Engineer: The target is a CENP-V/GFA domain-containing protein, with this sequence: MSEAPATEHGQCLCGAVGFTATLGAREFGVCHCSMCRRWSGGAFMAVECTDIAFENEQRLGVYSSSKWGERCFCKNCGSTLVWRSKDGKHFAVSLQAFDKPSSFTFVQQIFTDEKPSSYSFAQTTQNMTGPEFIAMITSAEH

The starting antibody Fv, numbered sequentially along each chain, is: VH: QVQLVQSGAEVKKPGSSVKVSCKASGGTSKKDETHWVRQAPGQGLEWIGRIVDQSGETNYNQKFKGRATITADKSTSTAYMELSSLRSEDTAVYYCARDTMSPKSDETYWGQGTLVTVSS VL: QIQLTQSPSSLSASVGDRVTITCSASSSVFYAYWYQQKPGKAPKAWIYYTTKKASGVPSRFSGSGSGTDYTLTISSLQPEDFATYYCQQDMMNPDTFGGGTKVEIK

Analyst: All the structures and binding outcomes here are computed predictions, and none comes from an experiment.

Engineer: After light F30->L, does the binder attach to the target better than before?

Analyst: No, it is predicted to attach far less well. In CDR-L1, light F30 rests against a hydrophobic patch formed by target W68, F111, F133 and I134. With leucine, no reliable binding arrangement emerges. Leucine is also nonpolar, so the patch probably needs the size or flat face of a ring. The starting design remains the incumbent, the best so far.

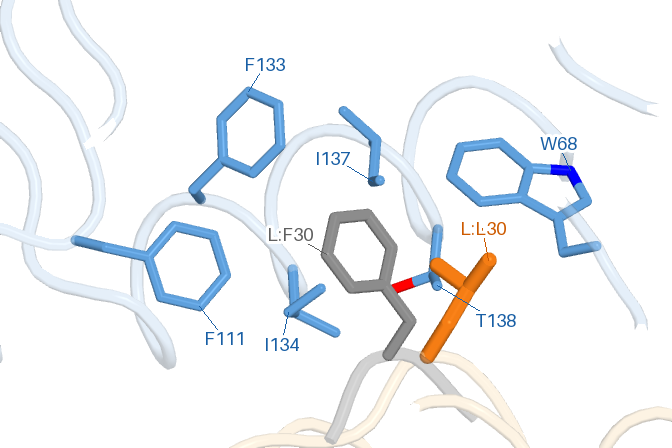
Light F30->L near target W68, F111, F133 and I134, with the old side chain gray, the new one orange and target residues blue. In every panel, a dashed line is a polar contact in that particular model; the text counts only contacts that most of the models share.

Engineer: Heavy M101->Y would impair recognition of the target. True?

Analyst: Not true; predicted recognition stays steady. The CDR-H3 methionine lies against target K86 and D87. Tyrosine instead touches target K67 and K86, hydrogen bonding to K86 and to the backbone of K67, while light S66 gains contact with target P131. The new bonds may only repay the cost of taking polar groups out of water. The incumbent stays.

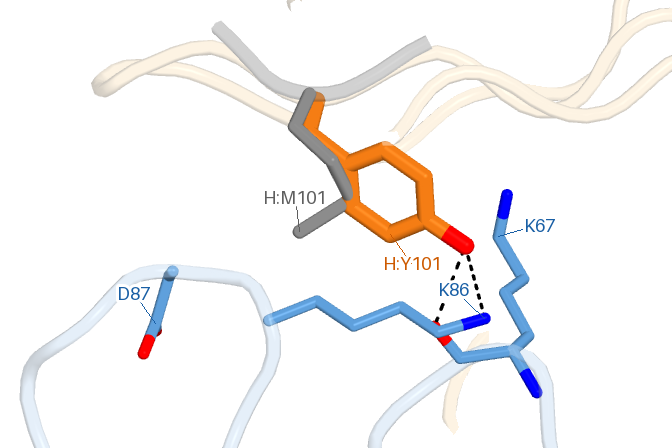
Heavy M101->Y beside target K67, K86 and D87.

Engineer: For binding, is heavy M101->Y/light M91->K an upgrade or a downgrade?

Analyst: A predicted upgrade. Heavy Y101 again hydrogen bonds to target K86 and the K67 backbone. In CDR-L3, light M91 touched target C33 and M35, whereas the lysine forms a salt bridge with target E114. Light F30 takes over those two sulfur-containing neighbours and leaves target F133, light Y31 gains target I134, and heavy D106 loses a backbone hydrogen bond to target K67.

Since the tyrosine alone changes little, the new charge pair plausibly matters, though the lysine may need the tyrosine alongside it. Both substitutions enter the incumbent.

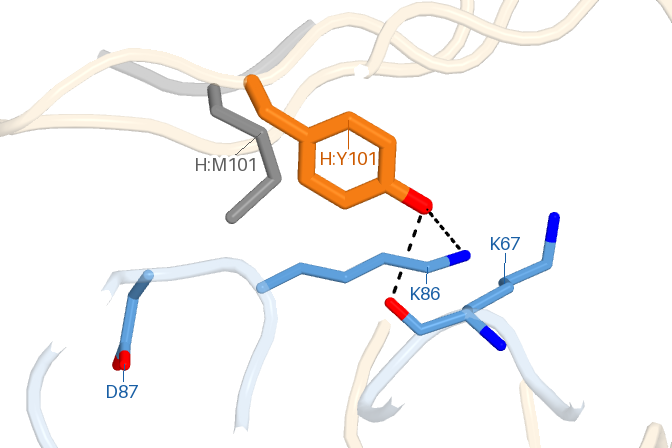
Heavy M101->Y in the paired variant, with target K67, K86 and D87.

Engineer: Does heavy E57->R make the binder attach better?

Analyst: No, modelled attachment is far weaker. Heavy E57, in CDR-H2, lies against target Y63 and hydrogen bonds to the backbone of target S64. The arginine variant has no dependable placement on the target. A longer, positive hydrogen bond donor probably cannot do the work of glutamate, an acceptor, beside this strand. Glutamate stays.

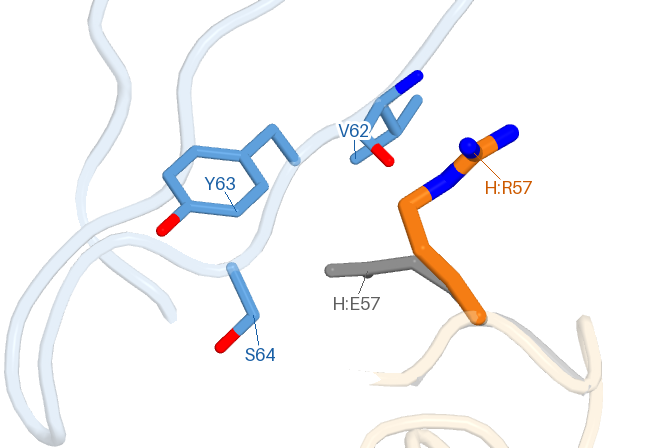
Heavy E57->R laid onto the earlier design's pose, with target V62, Y63 and S64.

Engineer: Is it true that heavy V52->S would impair recognition?

Analyst: True, and severely in the prediction. This CDR-H2 valine only grazes target S64, yet with serine the complex becomes uncertain. So slight a contact does not explain the loss. The branched valine may support the shape of the loop, and it is retained.

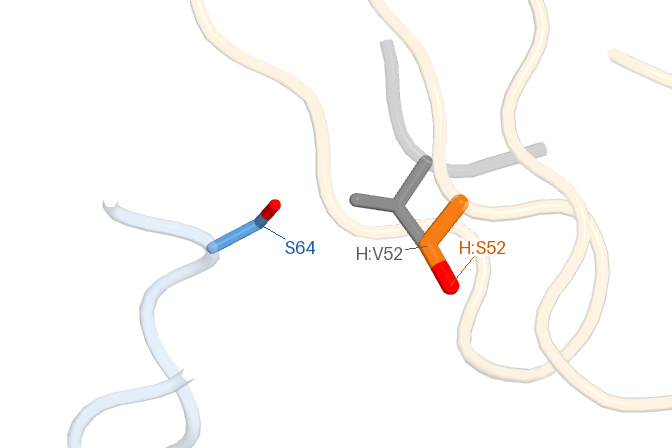
Heavy V52->S next to target S64.

Engineer: Is light Y31->F an upgrade or a downgrade?

Analyst: An upgrade in computed binding. Either ring at this CDR-L1 position sits against target W68 and I134, and elsewhere light D90 stops packing against target K67. These contacts offer no clear cause. One possibility is that shedding the hydroxyl makes the ring easier to bury among nonpolar neighbours. Light F31 is carried forward.

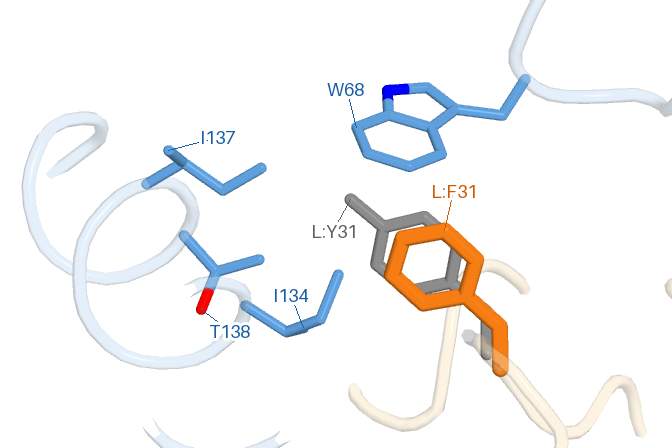
Light Y31->F among target W68, I134, I137 and T138.

Engineer: With light M92->F, is attachment any better?

Analyst: No, it is predicted to be about as before. The CDR-L3 methionine has no lasting contact with the target, while phenylalanine reaches target S34 and M35 in a helix. That extra touch may bury too little surface to matter. The incumbent keeps methionine.

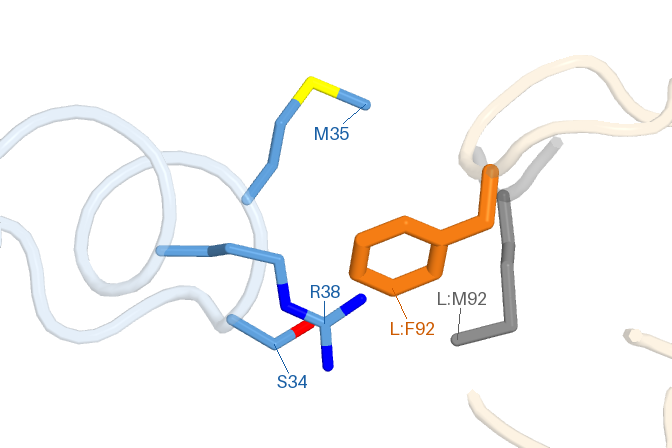
Light M92->F near target S34, M35 and R38.

Engineer: Heavy E57->W/light F31->V would impair recognition. True?

Analyst: True, recognition is expected to suffer greatly. In the incumbent, heavy E57 engages target Y63 and the S64 backbone, and light F31 covers target W68 and I134. The variant yields no trustworthy complex. Tryptophan may crowd the strand, and valine may be too short for the hydrophobic patch, but the blame cannot be divided between them. Neither is kept.

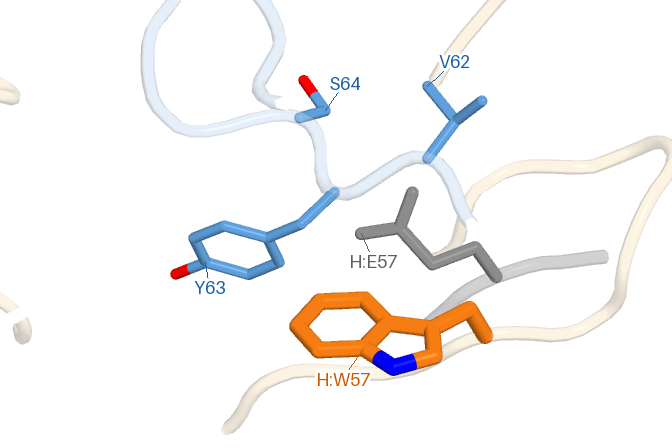
Heavy E57->W alongside target V62, Y63 and S64.

Engineer: Upgrade or downgrade for heavy D106->Y?

Analyst: An upgrade in predicted binding. This CDR-H3 aspartate has no steady partner on the target in the incumbent. Tyrosine lies against target K67, and light D90 regains its packing against that residue. Lysine has a long hydrocarbon stem below its charged tip, so a ring could help enclose it while heavy D99 pairs with the charge. This variant becomes the incumbent.

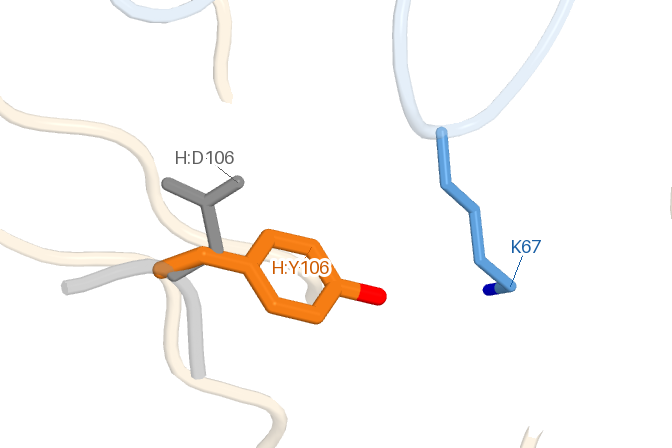
Heavy D106->Y beside target K67.

Engineer: On this new incumbent, does light M92->F improve attachment?

Analyst: No, computed attachment is much the same. Once more, phenylalanine meets target S34 and M35 where methionine made no persistent contact. The changed CDR-H3 apparently makes that packing no more valuable, and the substitution is left out.

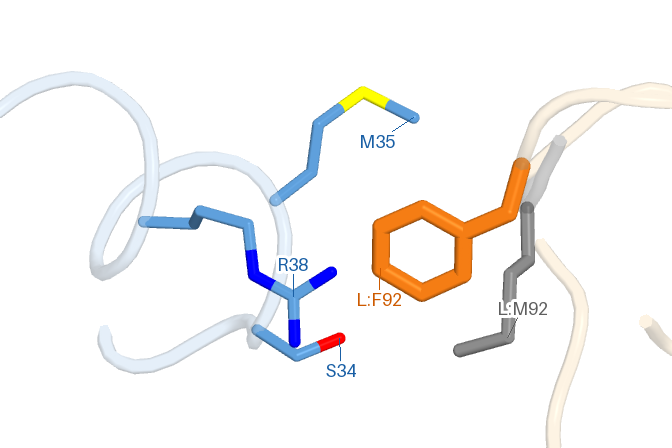
Light M92->F with target S34, M35 and R38.

Engineer: Would heavy K30->Y/light D90->Y impair recognition?

Analyst: Yes, predicted recognition falls sharply. Heavy K30, in CDR-H1, merely brushes target E57. Light D90, in CDR-L3, fits against target S66 and K67 and hydrogen bonds to the latter's backbone. With both tyrosines, no convincing bound arrangement appears. Putting a bulky ring in place of the closely engaged aspartate seems the likelier cause, but neither substitution is seen alone. The incumbent stands.

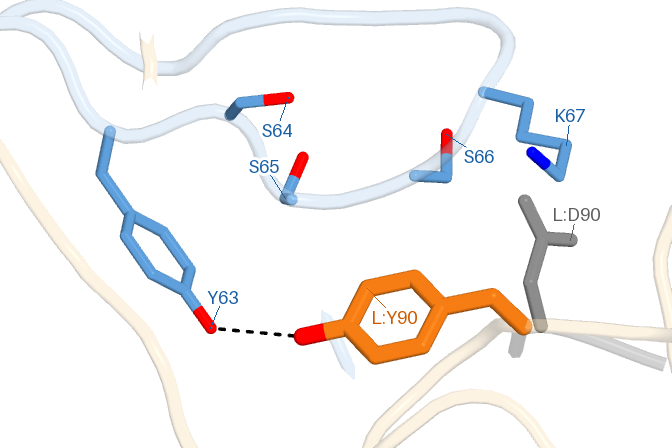
Light D90->Y along target Y63, S64, S65, S66 and K67.

Engineer: Is light D95->E a step up or down for binding?

Analyst: Neither; the prediction is a sideways move. The CDR-L3 aspartate makes no stable target contact, whereas glutamate, one methylene longer, forms a salt bridge with target K67. That lysine already pairs with heavy D99, so another acid may add little. Aspartate stays.

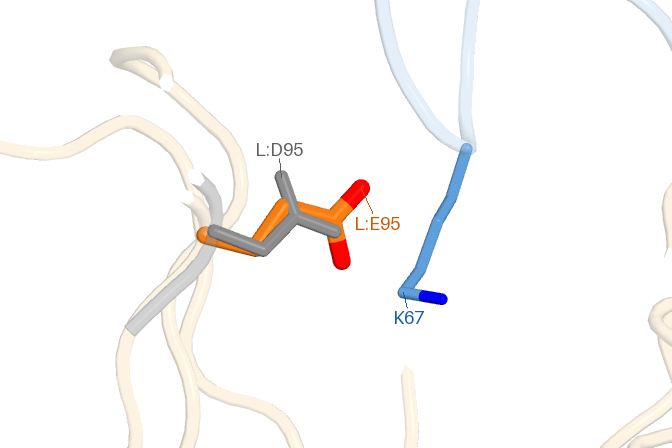
Light D95->E near target K67.

Engineer: Does the binder attach better with light M92->F/light D95->E together?

Analyst: No, it is expected to attach about as before. Where neither original residue held a contact, light F92 touches target S34 and light E95 bridges to target K67. Combining these individually neutral substitutions reveals no cooperation, so the incumbent is unchanged.

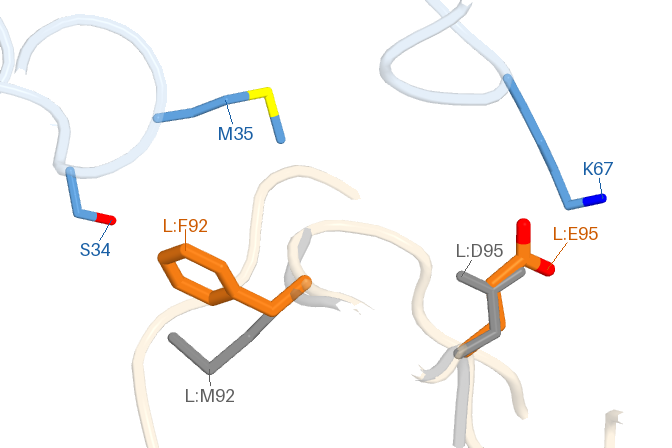
Light M92->F/light D95->E with target S34, M35 and K67.

Engineer: Heavy E57->Q/light M92->F would impair recognition. True?

Analyst: Not true; modelled recognition holds steady. Glutamine preserves the contact with target Y63 and the bond to the S64 backbone, and adds one to the backbone of target V62. Heavy R50 gains a hydrogen bond to target S64, and light F92 again meets target S34 and M35.

As light M92->F is neutral alone, heavy position 57 seems not to need a negative charge. Size and hydrogen bonding probably count for more, which also fits the arginine and tryptophan variants. Neither substitution is adopted.

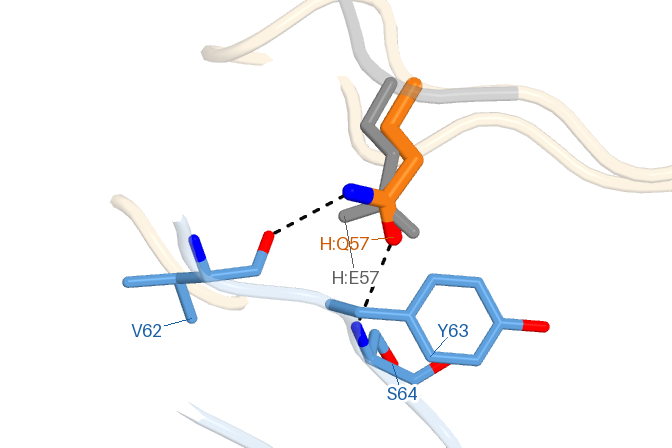
Heavy E57->Q beside target V62, Y63 and S64.

Engineer: Is heavy T100->I an upgrade or a downgrade?

Analyst: Neither, as predicted binding hardly moves. Threonine and isoleucine both lack a sustained target contact at this CDR-H3 position. Both branch at the beta carbon, so the loop may accommodate them similarly. Threonine remains.

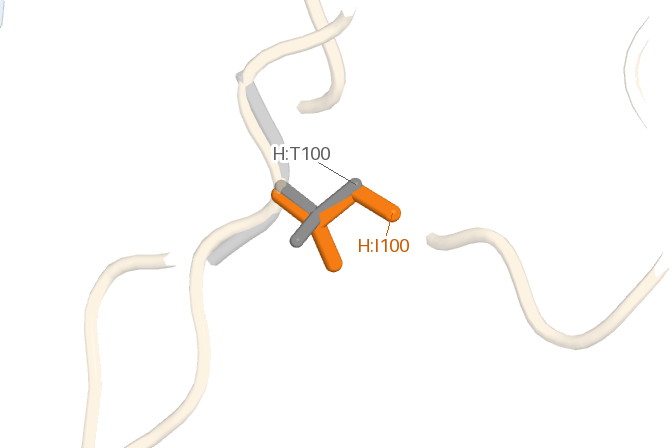
Heavy T100->I, with no target residue close enough to be drawn.

Engineer: After light T51->N/light M92->F, does the binder attach better?

Analyst: No, predicted attachment is about level. Neither original residue has a regular target partner. The CDR-L2 asparagine just skims target T138, and phenylalanine lies against target S34 and M35. These additions appear too marginal to help, and the incumbent stays.

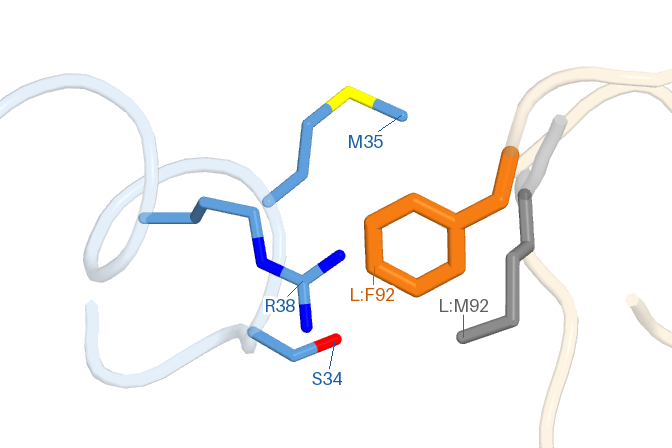
Light M92->F in the paired variant, near target S34, M35 and R38.

Engineer: Light T51->N alone would impair recognition. True?

Analyst: Not true; computed recognition is essentially unchanged. Here asparagine, like threonine, makes no lasting target contact, although light F30 picks up target I134. Exchanging these small polar residues seems tolerated, but the substitution is not carried forward.

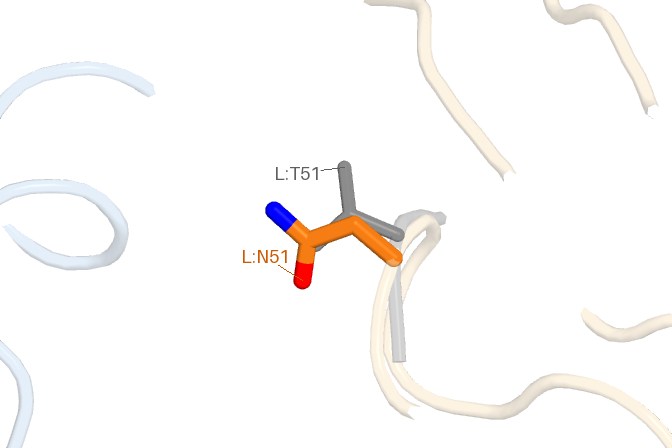
Light T51->N, with no target residue near enough to be shown.

Engineer: Which design is best overall?

Analyst: The one carrying heavy M101->Y/heavy D106->Y/light Y31->F/light M91->K. It is predicted to bind far better than the start, and its interface is modelled with confidence.

Its sequence is: VH: QVQLVQSGAEVKKPGSSVKVSCKASGGTSKKDETHWVRQAPGQGLEWIGRIVDQSGETNYNQKFKGRATITADKSTSTAYMELSSLRSEDTAVYYCARDTYSPKSYETYWGQGTLVTVSS VL: QIQLTQSPSSLSASVGDRVTITCSASSSVFFAYWYQQKPGKAPKAWIYYTTKKASGVPSRFSGSGSGTDYTLTISSLQPEDFATYYCQQDKMNPDTFGGGTKVEIK

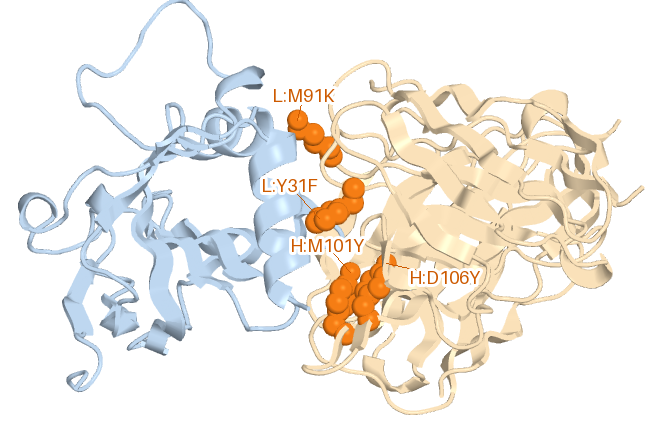
The whole final complex, with the target pale blue, the binder pale orange and side chains that differ from the start as orange spheres.

Engineer: What does this target want from a binder?

Analyst: The predictions favor surrounding target K67 with acids and rings. Heavy D99 supplies the salt bridge, heavy Y106 and light Y33 lie against the lysine, and heavy Y101, light Y49 and light D90 hydrogen bond to its backbone.

They also favor aromatic side chains on the nonpolar surface, with light F30 against target C33, M35 and F111, and light F31 against target W68 and I134. The strand at target Y63 and S64 suits hydrogen bonding partners: heavy E33, R50 and N59, plus glutamate or glutamine at heavy 57. Complementary charges complete the site, pairing light K91 with target E114, light K52 with target E141, heavy K31 with target E70 and heavy E33 with target K86.

Extra contacts from light 51, 92 or 95 bring no clear predicted gain. The substitutions to avoid are leucine at light 30, serine at heavy 52 and arginine at heavy 57. On the less certain evidence of paired variants, the predictions also argue against large rings at heavy 57 or light 90, and against losing the ring at light 31.